Designing an antibody against a DUF7684 protein

Let us begin with an aspartate. It sat on a helix of our target, a DUF7684 domain-containing protein from Undibacterium, and the starting antibody Fv surrounded it with lysine, arginine, tyrosine and phenylalanine. No experiment stands behind these structures or binding outcomes; all are computed predictions.

The target: MTNEPIYLHLKPGADPSDISACSPYVAIVMIEDDVTPEWRATISRWLVDTGCLYMIAWGKECALWDDVVDWCQLEKYDFGDYPEDSFLPTCWFEDYTLEEVFEFAKVHVAHPTVELRHTVLLHISACRNDDAILRAYADA

The starting antibody: VH: QVQLVQSGAEVKKPGASVKVSCKASGYTLTIKYMHWVRQAPGQRLEWMGWIFESYGVAKYSQKFQGRVTITRDTSASTAYMELSSLRSEDTAVYYCAGNRRGGPSSRNSAYWGQGTLVTVSS VL: DIQMTQSPSTLSASVGDRVTITCRASQSVYNFLAWYQQKPGKAPKLLIYDASFLQSGVPSRFSGSGSGTEFTLTISSLQPDDFATYYCQQYYRLLYTFGQGTKVEIK

Computed backbone of the complex, before any changes:
Amino acid sequence: MTNEPIYLHLKPGADPSDISACSPYVAIVMIEDDVTPEWRATISRWLVDTGCLYMIAWGKECALWDDVVDWCQLEKYDFGDYPEDSFLPTCWFEDYTLEEVFEFAKVHVAHPTVELRHTVLLHISACRNDDAILRAYADA
Amino acid sequence: QVQLVQSGAEVKKPGASVKVSCKASGYTLTIKYMHWVRQAPGQRLEWMGWIFESYGVAKYSQKFQGRVTITRDTSASTAYMELSSLRSEDTAVYYCAGNRRGGPSSRNSAYWGQGTLVTVSS
Amino acid sequence: DIQMTQSPSTLSASVGDRVTITCRASQSVYNFLAWYQQKPGKAPKLLIYDASFLQSGVPSRFSGSGSGTEFTLTISSLQPDDFATYYCQQYYRLLYTFGQGTKVEIK
Repeated sequence: MTNEPIYLHLKPGADPSDISACSPYVAIVMIEDDVTPEWRATISRWLVDTGCLYMIAWGKECALWDDVVDWCQLEKYDFGDYPEDSFLPTCWFEDYTLEEVFEFAKVHVAHPTVELRHTVLLHISACRNDDAILRAYADA
Repeated sequence: QVQLVQSGAEVKKPGASVKVSCKASGYTLTIKYMHWVRQAPGQRLEWMGWIFESYGVAKYSQKFQGRVTITRDTSASTAYMELSSLRSEDTAVYYCAGNRRGGPSSRNSAYWGQGTLVTVSS
Repeated sequence: DIQMTQSPSTLSASVGDRVTITCRASQSVYNFLAWYQQKPGKAPKLLIYDASFLQSGVPSRFSGSGSGTEFTLTISSLQPDDFATYYCQQYYRLLYTFGQGTKVEIK
């Protein structure tokens, strides 16, 4: 079964919408503009709370996004044990093209106990670029 | 490349504490999770815990909970493992280990310190 | 805790032999498993990560396979440098564990 990715545009500082209907999903977070640490934390928690079960960060300060999402998972369970179905692997890529990141996601991403039914292409930028990003994902 | 350099060997009496340091030296990437692993003479590797370096929060193996404290000093690029109420059974080589951030996997250990021998004898 | 059991505990082999070491987990760890080589007096060296991926700089005679609860490290043609102790380690979620080790000795 071929799953179409979901393009989601989010301007820095904007309130995210409820995407719990996409759960469980892979998030590919593409950060193309500067964000505040506080907003990054808000979005990272929102990813965890809406059913992200694999997160890949690429772009500006992507290592911080990886840290904060991983932290939010741990904090949600008060740093204790948590259900296997809630395990949230995270990674980030430096020195990779977006096409290479999409190739990795299509080939390597899997969850130990849950079938990941959706891929969310979360584009954090001042302006939408859905046509180019969706074409890049399709061609990868 | 990341290099992990540990403090020197120590000799301790039962009931004392030991604190082993692990300095990360490298250029562009830091360790995400720093692990502490020990190996008693002739025995298996034994995982003691990890610290999430960016936030300074640690998680411990149940065996060592209550006796081990793992910390770090980000300004010095140094992690520490302190083991209290030492017994002769704690005689071992203690390693710090981790992997650099980024890429497909950061939870295993590509980089290991040289090891620190701690001898506990009366 | 997830128990990791290796077999055999000790293996005698000659240069050129194909060597197979197994690791069994008490519950599924999916592919979150690494293989390490350790020589006396030295720190362990990562060989295989995520069950089957070869670490940079490791000779291609080393390979890993398996998922879930059963894993295998294979050395296709044993070399003199390969006499060592091999450990599996699971790193699934929060708490990690090592296997007891498999010592590969010269026959």

Numbering runs sequentially along each chain. Antibody residues carry VH or VL, and unprefixed residues, like our aspartate, D70, belong to the target. At the start, VH covered the helix bearing D66, D67, D70 and W71, and its CDR-H3 loop reached the strand around W92. VL lay against the loop containing D81, Y82, E84 and F87. Each variant was made from, and compared with, the best design so far, which we will call the parent.

1. We start with VL F53→H/R93→A. VL F53, in CDR-L2, rested on H108. VL R93, in CDR-L3, formed a salt bridge with D81, hydrogen-bonded to the Y82 backbone and lay against Y82, E84 and F87. Next to the parent, this variant was predicted to bind worse. No reliable arrangement of the complex emerged. Alanine lacks arginine's reach and charge, a plausible cause, though either replacement could have contributed.

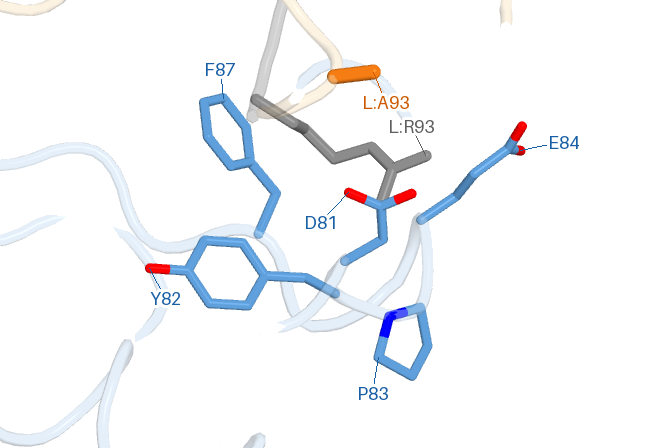
VL R93→A, with the old side chain gray, the new one orange, and target D81, Y82, P83, E84 and F87 blue. The close-ups each come from a single predicted structure, whose polar contacts are dashed; a bond that most other predictions lack is treated as absent in the text.

2. Next came VH S54→V/VL Y92→W. The CDR-H2 serine hydrogen-bonded to D67, and the CDR-L3 tyrosine touched E84, F87 and P112. On this prediction, the pair would make binding weaker. The tryptophan kept those neighbours and added a backbone hydrogen bond to Y82, while valine merely leaned on L64 and D67. Losing the serine's bond, and another from VH K59 to the F79 backbone, may have outweighed the gains.

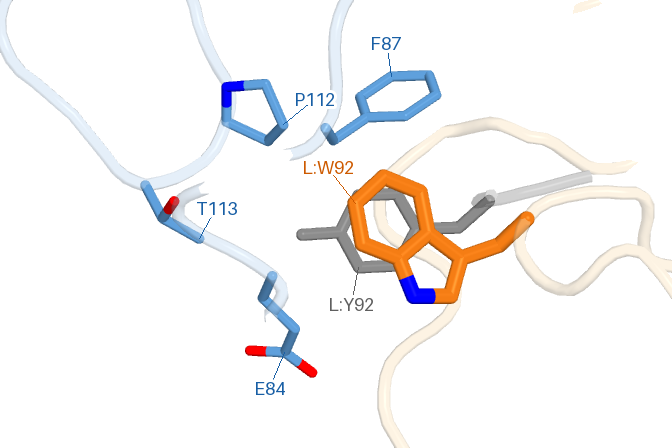
VL Y92→W beside target E84, F87, P112 and T113.

3. Now take VH L29→R/Y33→N/G103→E. In CDR-H1, VH L29 had no steady partner and VH Y33 hydrogen-bonded to D70; in CDR-H3, VH G103 bonded backbone to backbone with W92. Our model suggested that these replacements hindered recognition. The arginine gained a salt bridge with E94, but asparagine lost D70 and glutamate only grazed W92. The added charge pairing apparently could not repay the missing hydrogen bonds.

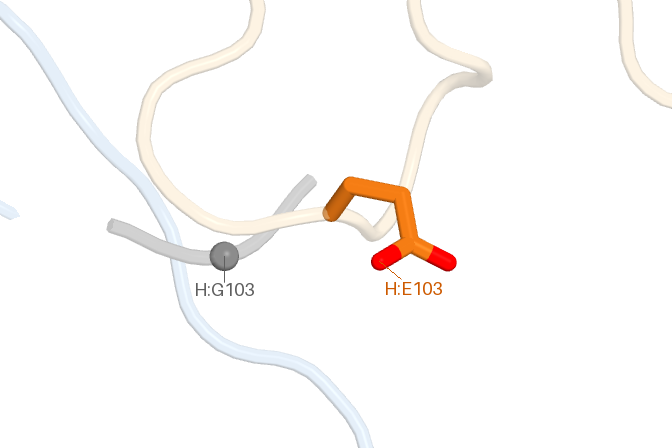
VH G103→E, with the old binder laid onto the new pose and no target residue near enough to draw.

4. VH Y55→P/VH R107→F/VL L94→V spanned three loops. The CDR-H2 tyrosine lay on D67 and W71, the CDR-H3 arginine paired with D70 and touched F87, and the CDR-L3 leucine met Y82. Set against the parent, the computed affinity came out far behind. The antibody could not be placed with confidence, so we can only suspect the lost positive charge or a loop distorted by proline.

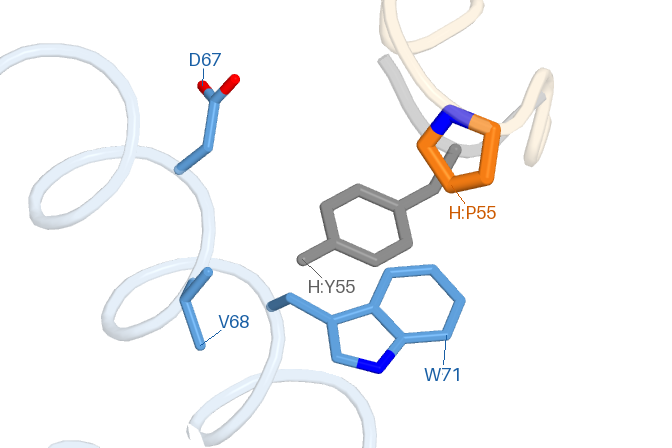
VH Y55→P near target D67, V68 and W71, with the variant laid onto the earlier design's pose.

5. In VH Y55→D/VH R101→L/VL Y92→W, both tyrosines had the contacts we have seen, and VH R101, in CDR-H3, formed a salt bridge with D67 and touched W92. Next to the parent, this variant was modelled to bind far worse, and it gave no trustworthy pose. Adding an acid near D67 while removing a base probably suited this acidic helix poorly.

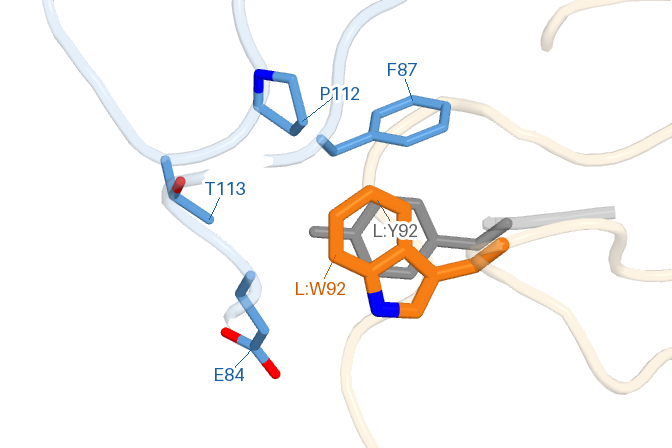
VL Y92→W with target E84, F87, P112 and T113.

6. Consider VH V57→F/VL Y92→K/VL L94→V. The CDR-H2 valine touched W71, while the VL pair covered Y82, E84, F87 and P112. On this prediction, binding would be about the same. Phenylalanine reached both W71 and F79, the new valine touched G80, and lysine found no lasting partner. Gains and losses may have cancelled, and the starting design remained the parent.

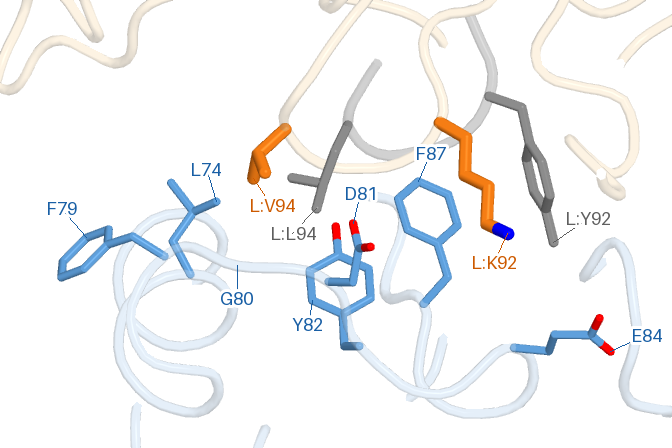
VL Y92→K/L94→V among target L74, F79, G80, D81, Y82, E84 and F87.

7. Then came VH K32→R/N99→D. The CDR-H1 lysine formed salt bridges with D66 and D70 and hydrogen-bonded to T90; the CDR-H3 asparagine made no steady contact. Our model suggested that the pair enhanced recognition, and it became the parent. Arginine kept the salt bridges, lay along D66, D67 and D70, and bonded to the D66 backbone instead of T90, although VH R101 lost its bridge to D67. That broader fit may have helped, but so might VH D99, indirectly, since it stayed clear of the target.

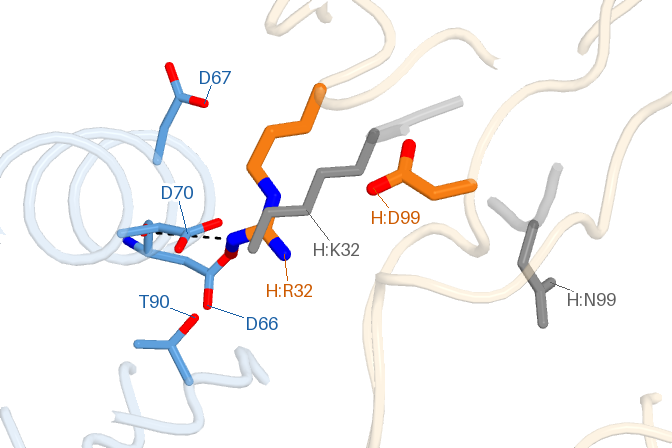
VH K32→R/N99→D with target D66, D67, D70 and T90.

8. In VH F52→R/VH G103→I/VL L94→Y, the old CDR-H2 phenylalanine nestled against D67, D70, W71 and L74, the glycine held the W92 backbone, and the leucine touched Y82. The predicted affinity came out far behind the parent's. Yet arginine made salt bridges with D67 and D70, isoleucine met F93 and Y96, and tyrosine hydrogen-bonded to D81. Attractive as these looked, the aromatic packing and backbone bond they displaced were probably worth more.

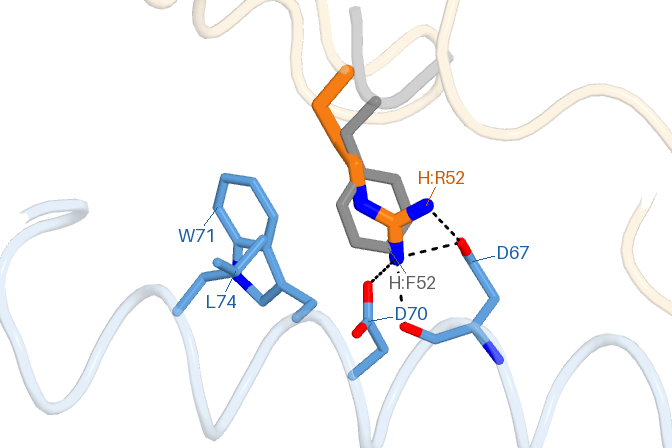
VH F52→R beside target D67, D70, W71 and L74.

9. With VH L29→Q/S106→H, we come to a leucine lacking steady contact and a CDR-H3 serine that brushed D66, T90 and W92. Next to the parent, the variant was expected to bind worse. Glutamine stayed unengaged, while histidine lay against T90 and hydrogen-bonded to its backbone. These contacts did not explain the decline.

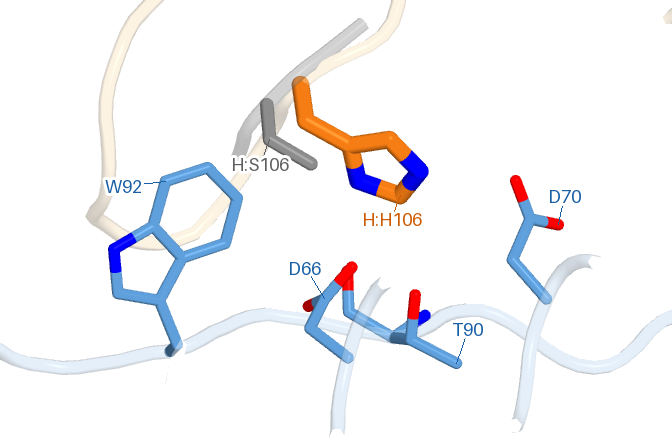
VH S106→H near target D66, D70, T90 and W92.

10. Next was VH S54→T/R101→Q/R107→N. VH S54 bonded to D67, VH R101 now only skimmed W92 and E94, and VH R107 paired with D70. On this prediction, the replacements would make binding much weaker. Threonine preserved its bond and glutamine still skimmed W92, but asparagine lost hold of the target. The links from VH K59 to F79 and VL R93 to D81 also went. Losing the D70 salt bridge was a likely contributor, though it was not tested alone.

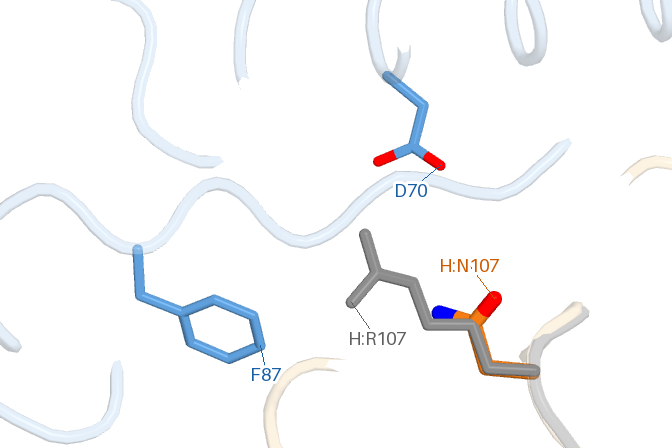
VH R107→N with target D70 and F87.

11. VH R32→K/V57→A/R101→S changed the arginine lying along D66, D67 and D70, the valine touching W71 and F79, and the arginine grazing W92 and E94. Our model suggested that this enhanced recognition, and all three replacements were carried forward. The restored lysine bridged D66 and D70 and regained T90, alanine still touched W71, and serine brushed W92. Neighbouring VH R100 gained a salt bridge with D66, so perhaps CDR-H3 had settled more favourably against the helix.

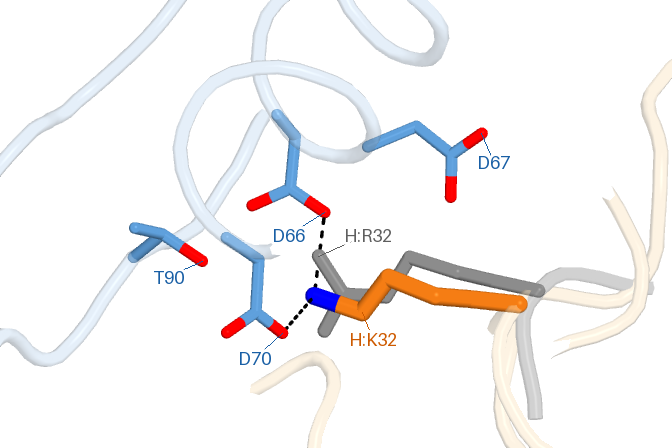
VH R32→K beside target D66, D67, D70 and T90.

12. Now consider VH R100→W/VL R93→Y. The VH arginine paired with D66 and D67, bonded to the A63 backbone and touched W92; the VL arginine bonded to the Y82 backbone and rested on Y82 and F87. The computed affinity came out behind the parent's. Tryptophan retained only W92, and tyrosine touched only D81. The rings presumably could not replace the arginines' polar interactions on so acidic a surface.

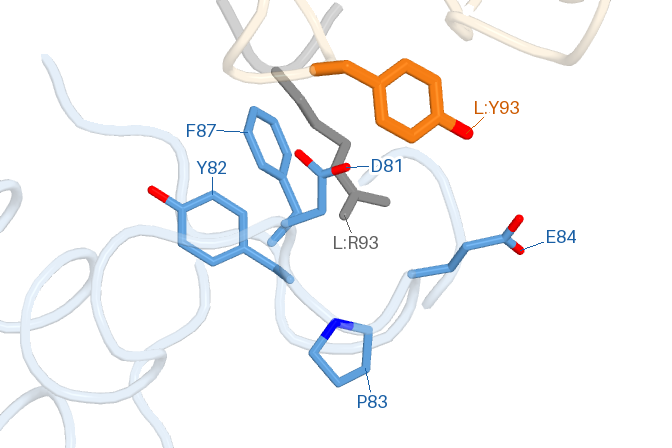
VL R93→Y among target D81, Y82, P83, E84 and F87.

13. VL F32→G/R93→W altered a CDR-L1 phenylalanine resting on F87, along with that same arginine on Y82 and F87. Next to the parent, this variant was predicted to bind worse. Neither new residue held a steady contact, although VL Y30 picked up E84 and T113. Uncovering F87 and giving up the Y82 bond seemed the likely costs.

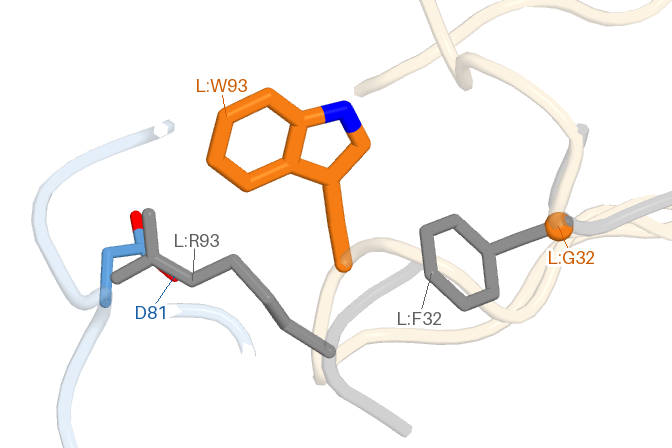
VL F32→G/R93→W near target D81, with the old binder laid onto the new pose.

14. In VH G103→P/P104→V, the glycine had supplied the backbone bond to W92, and the original proline sat against F93 and F104. On this prediction, the pair would make binding weaker. The new proline touched F93 without that bond, valine made no stable contact, and VH R100 lost A63, D66 and D67. Proline has no backbone NH and little freedom, so moving it may have reshaped the loop.

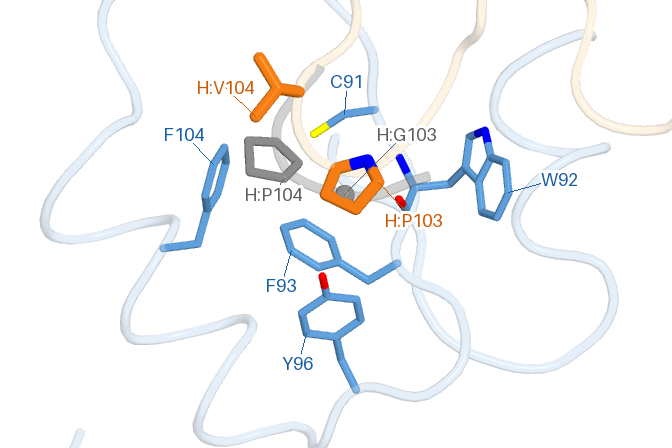
VH G103→P/P104→V with target C91, W92, F93, Y96 and F104.

15. VH G102→E/VL F32→Y replaced a CDR-H3 glycine that scarcely reached W92 and the phenylalanine on F87. Our model suggested that the pair enhanced recognition, and both were kept. Glutamate lay against W92, F93, D95 and Y96 and hydrogen-bonded to the E94 and D95 backbones, while tyrosine preserved the F87 contact. The new bonds and packing may have outweighed both the like charge of nearby D95 and VH R100's loss of D66 and W92, though the tyrosine could share the credit.

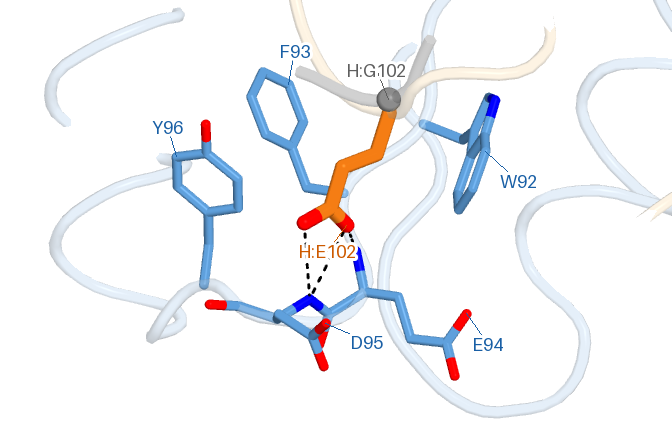
VH G102→E beside target W92, F93, E94, D95 and Y96.

That variant was the best overall, and it was predicted to bind far better than the start, in a confidently modelled complex. It carried VH V57→A/N99→D/R101→S/G102→E and VL F32→Y.

The final antibody: VH: QVQLVQSGAEVKKPGASVKVSCKASGYTLTIKYMHWVRQAPGQRLEWMGWIFESYGAAKYSQKFQGRVTITRDTSASTAYMELSSLRSEDTAVYYCAGDRSEGPSSRNSAYWGQGTLVTVSS VL: DIQMTQSPSTLSASVGDRVTITCRASQSVYNYLAWYQQKPGKAPKLLIYDASFLQSGVPSRFSGSGSGTEFTLTISSLQPDDFATYYCQQYYRLLYTFGQGTKVEIK

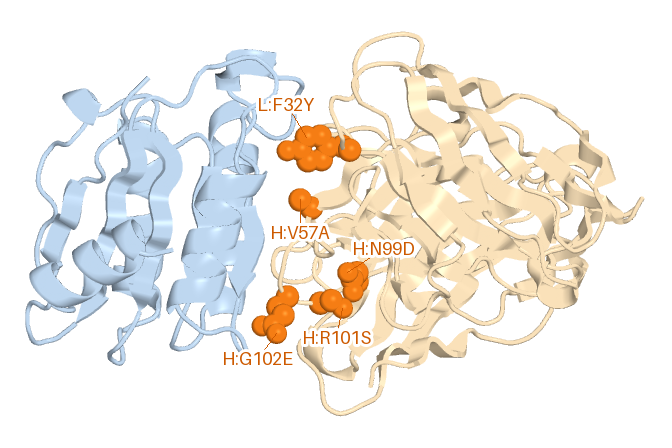
The whole final complex, with the target pale blue, the antibody pale orange and side chains that differ from the start as orange spheres.

So what did this target want? Replacements always came in groups, so the lessons for single positions are inferences. At the acidic helix, the predictions favoured lysine or arginine at VH 32 and arginine at VH 100, with hydroxyl groups at VH 33 and 54 and aromatic rings at VH 52 and 55 against W71. Alanine sufficed at VH 57, as did serine at VH 101. Along the W92 strand, they favoured glutamate at VH 102, reaching the target's backbone, followed by glycine and proline at VH 103 and 104. Around Y82 and F87, they favoured arginine at VH 107 and VL 93 and an aromatic ring at VL 32.

As for what to avoid, predicted binding fell whenever a variant gave VH 103 a side chain, removed the ring at VH 52 or 55, or replaced the arginine at VH 100, VH 107 or VL 93. New salt bridges did not rescue the variants that gained them at such a price. The predictions favoured matching the target's charge while keeping the aromatic packing and backbone hydrogen bonds intact.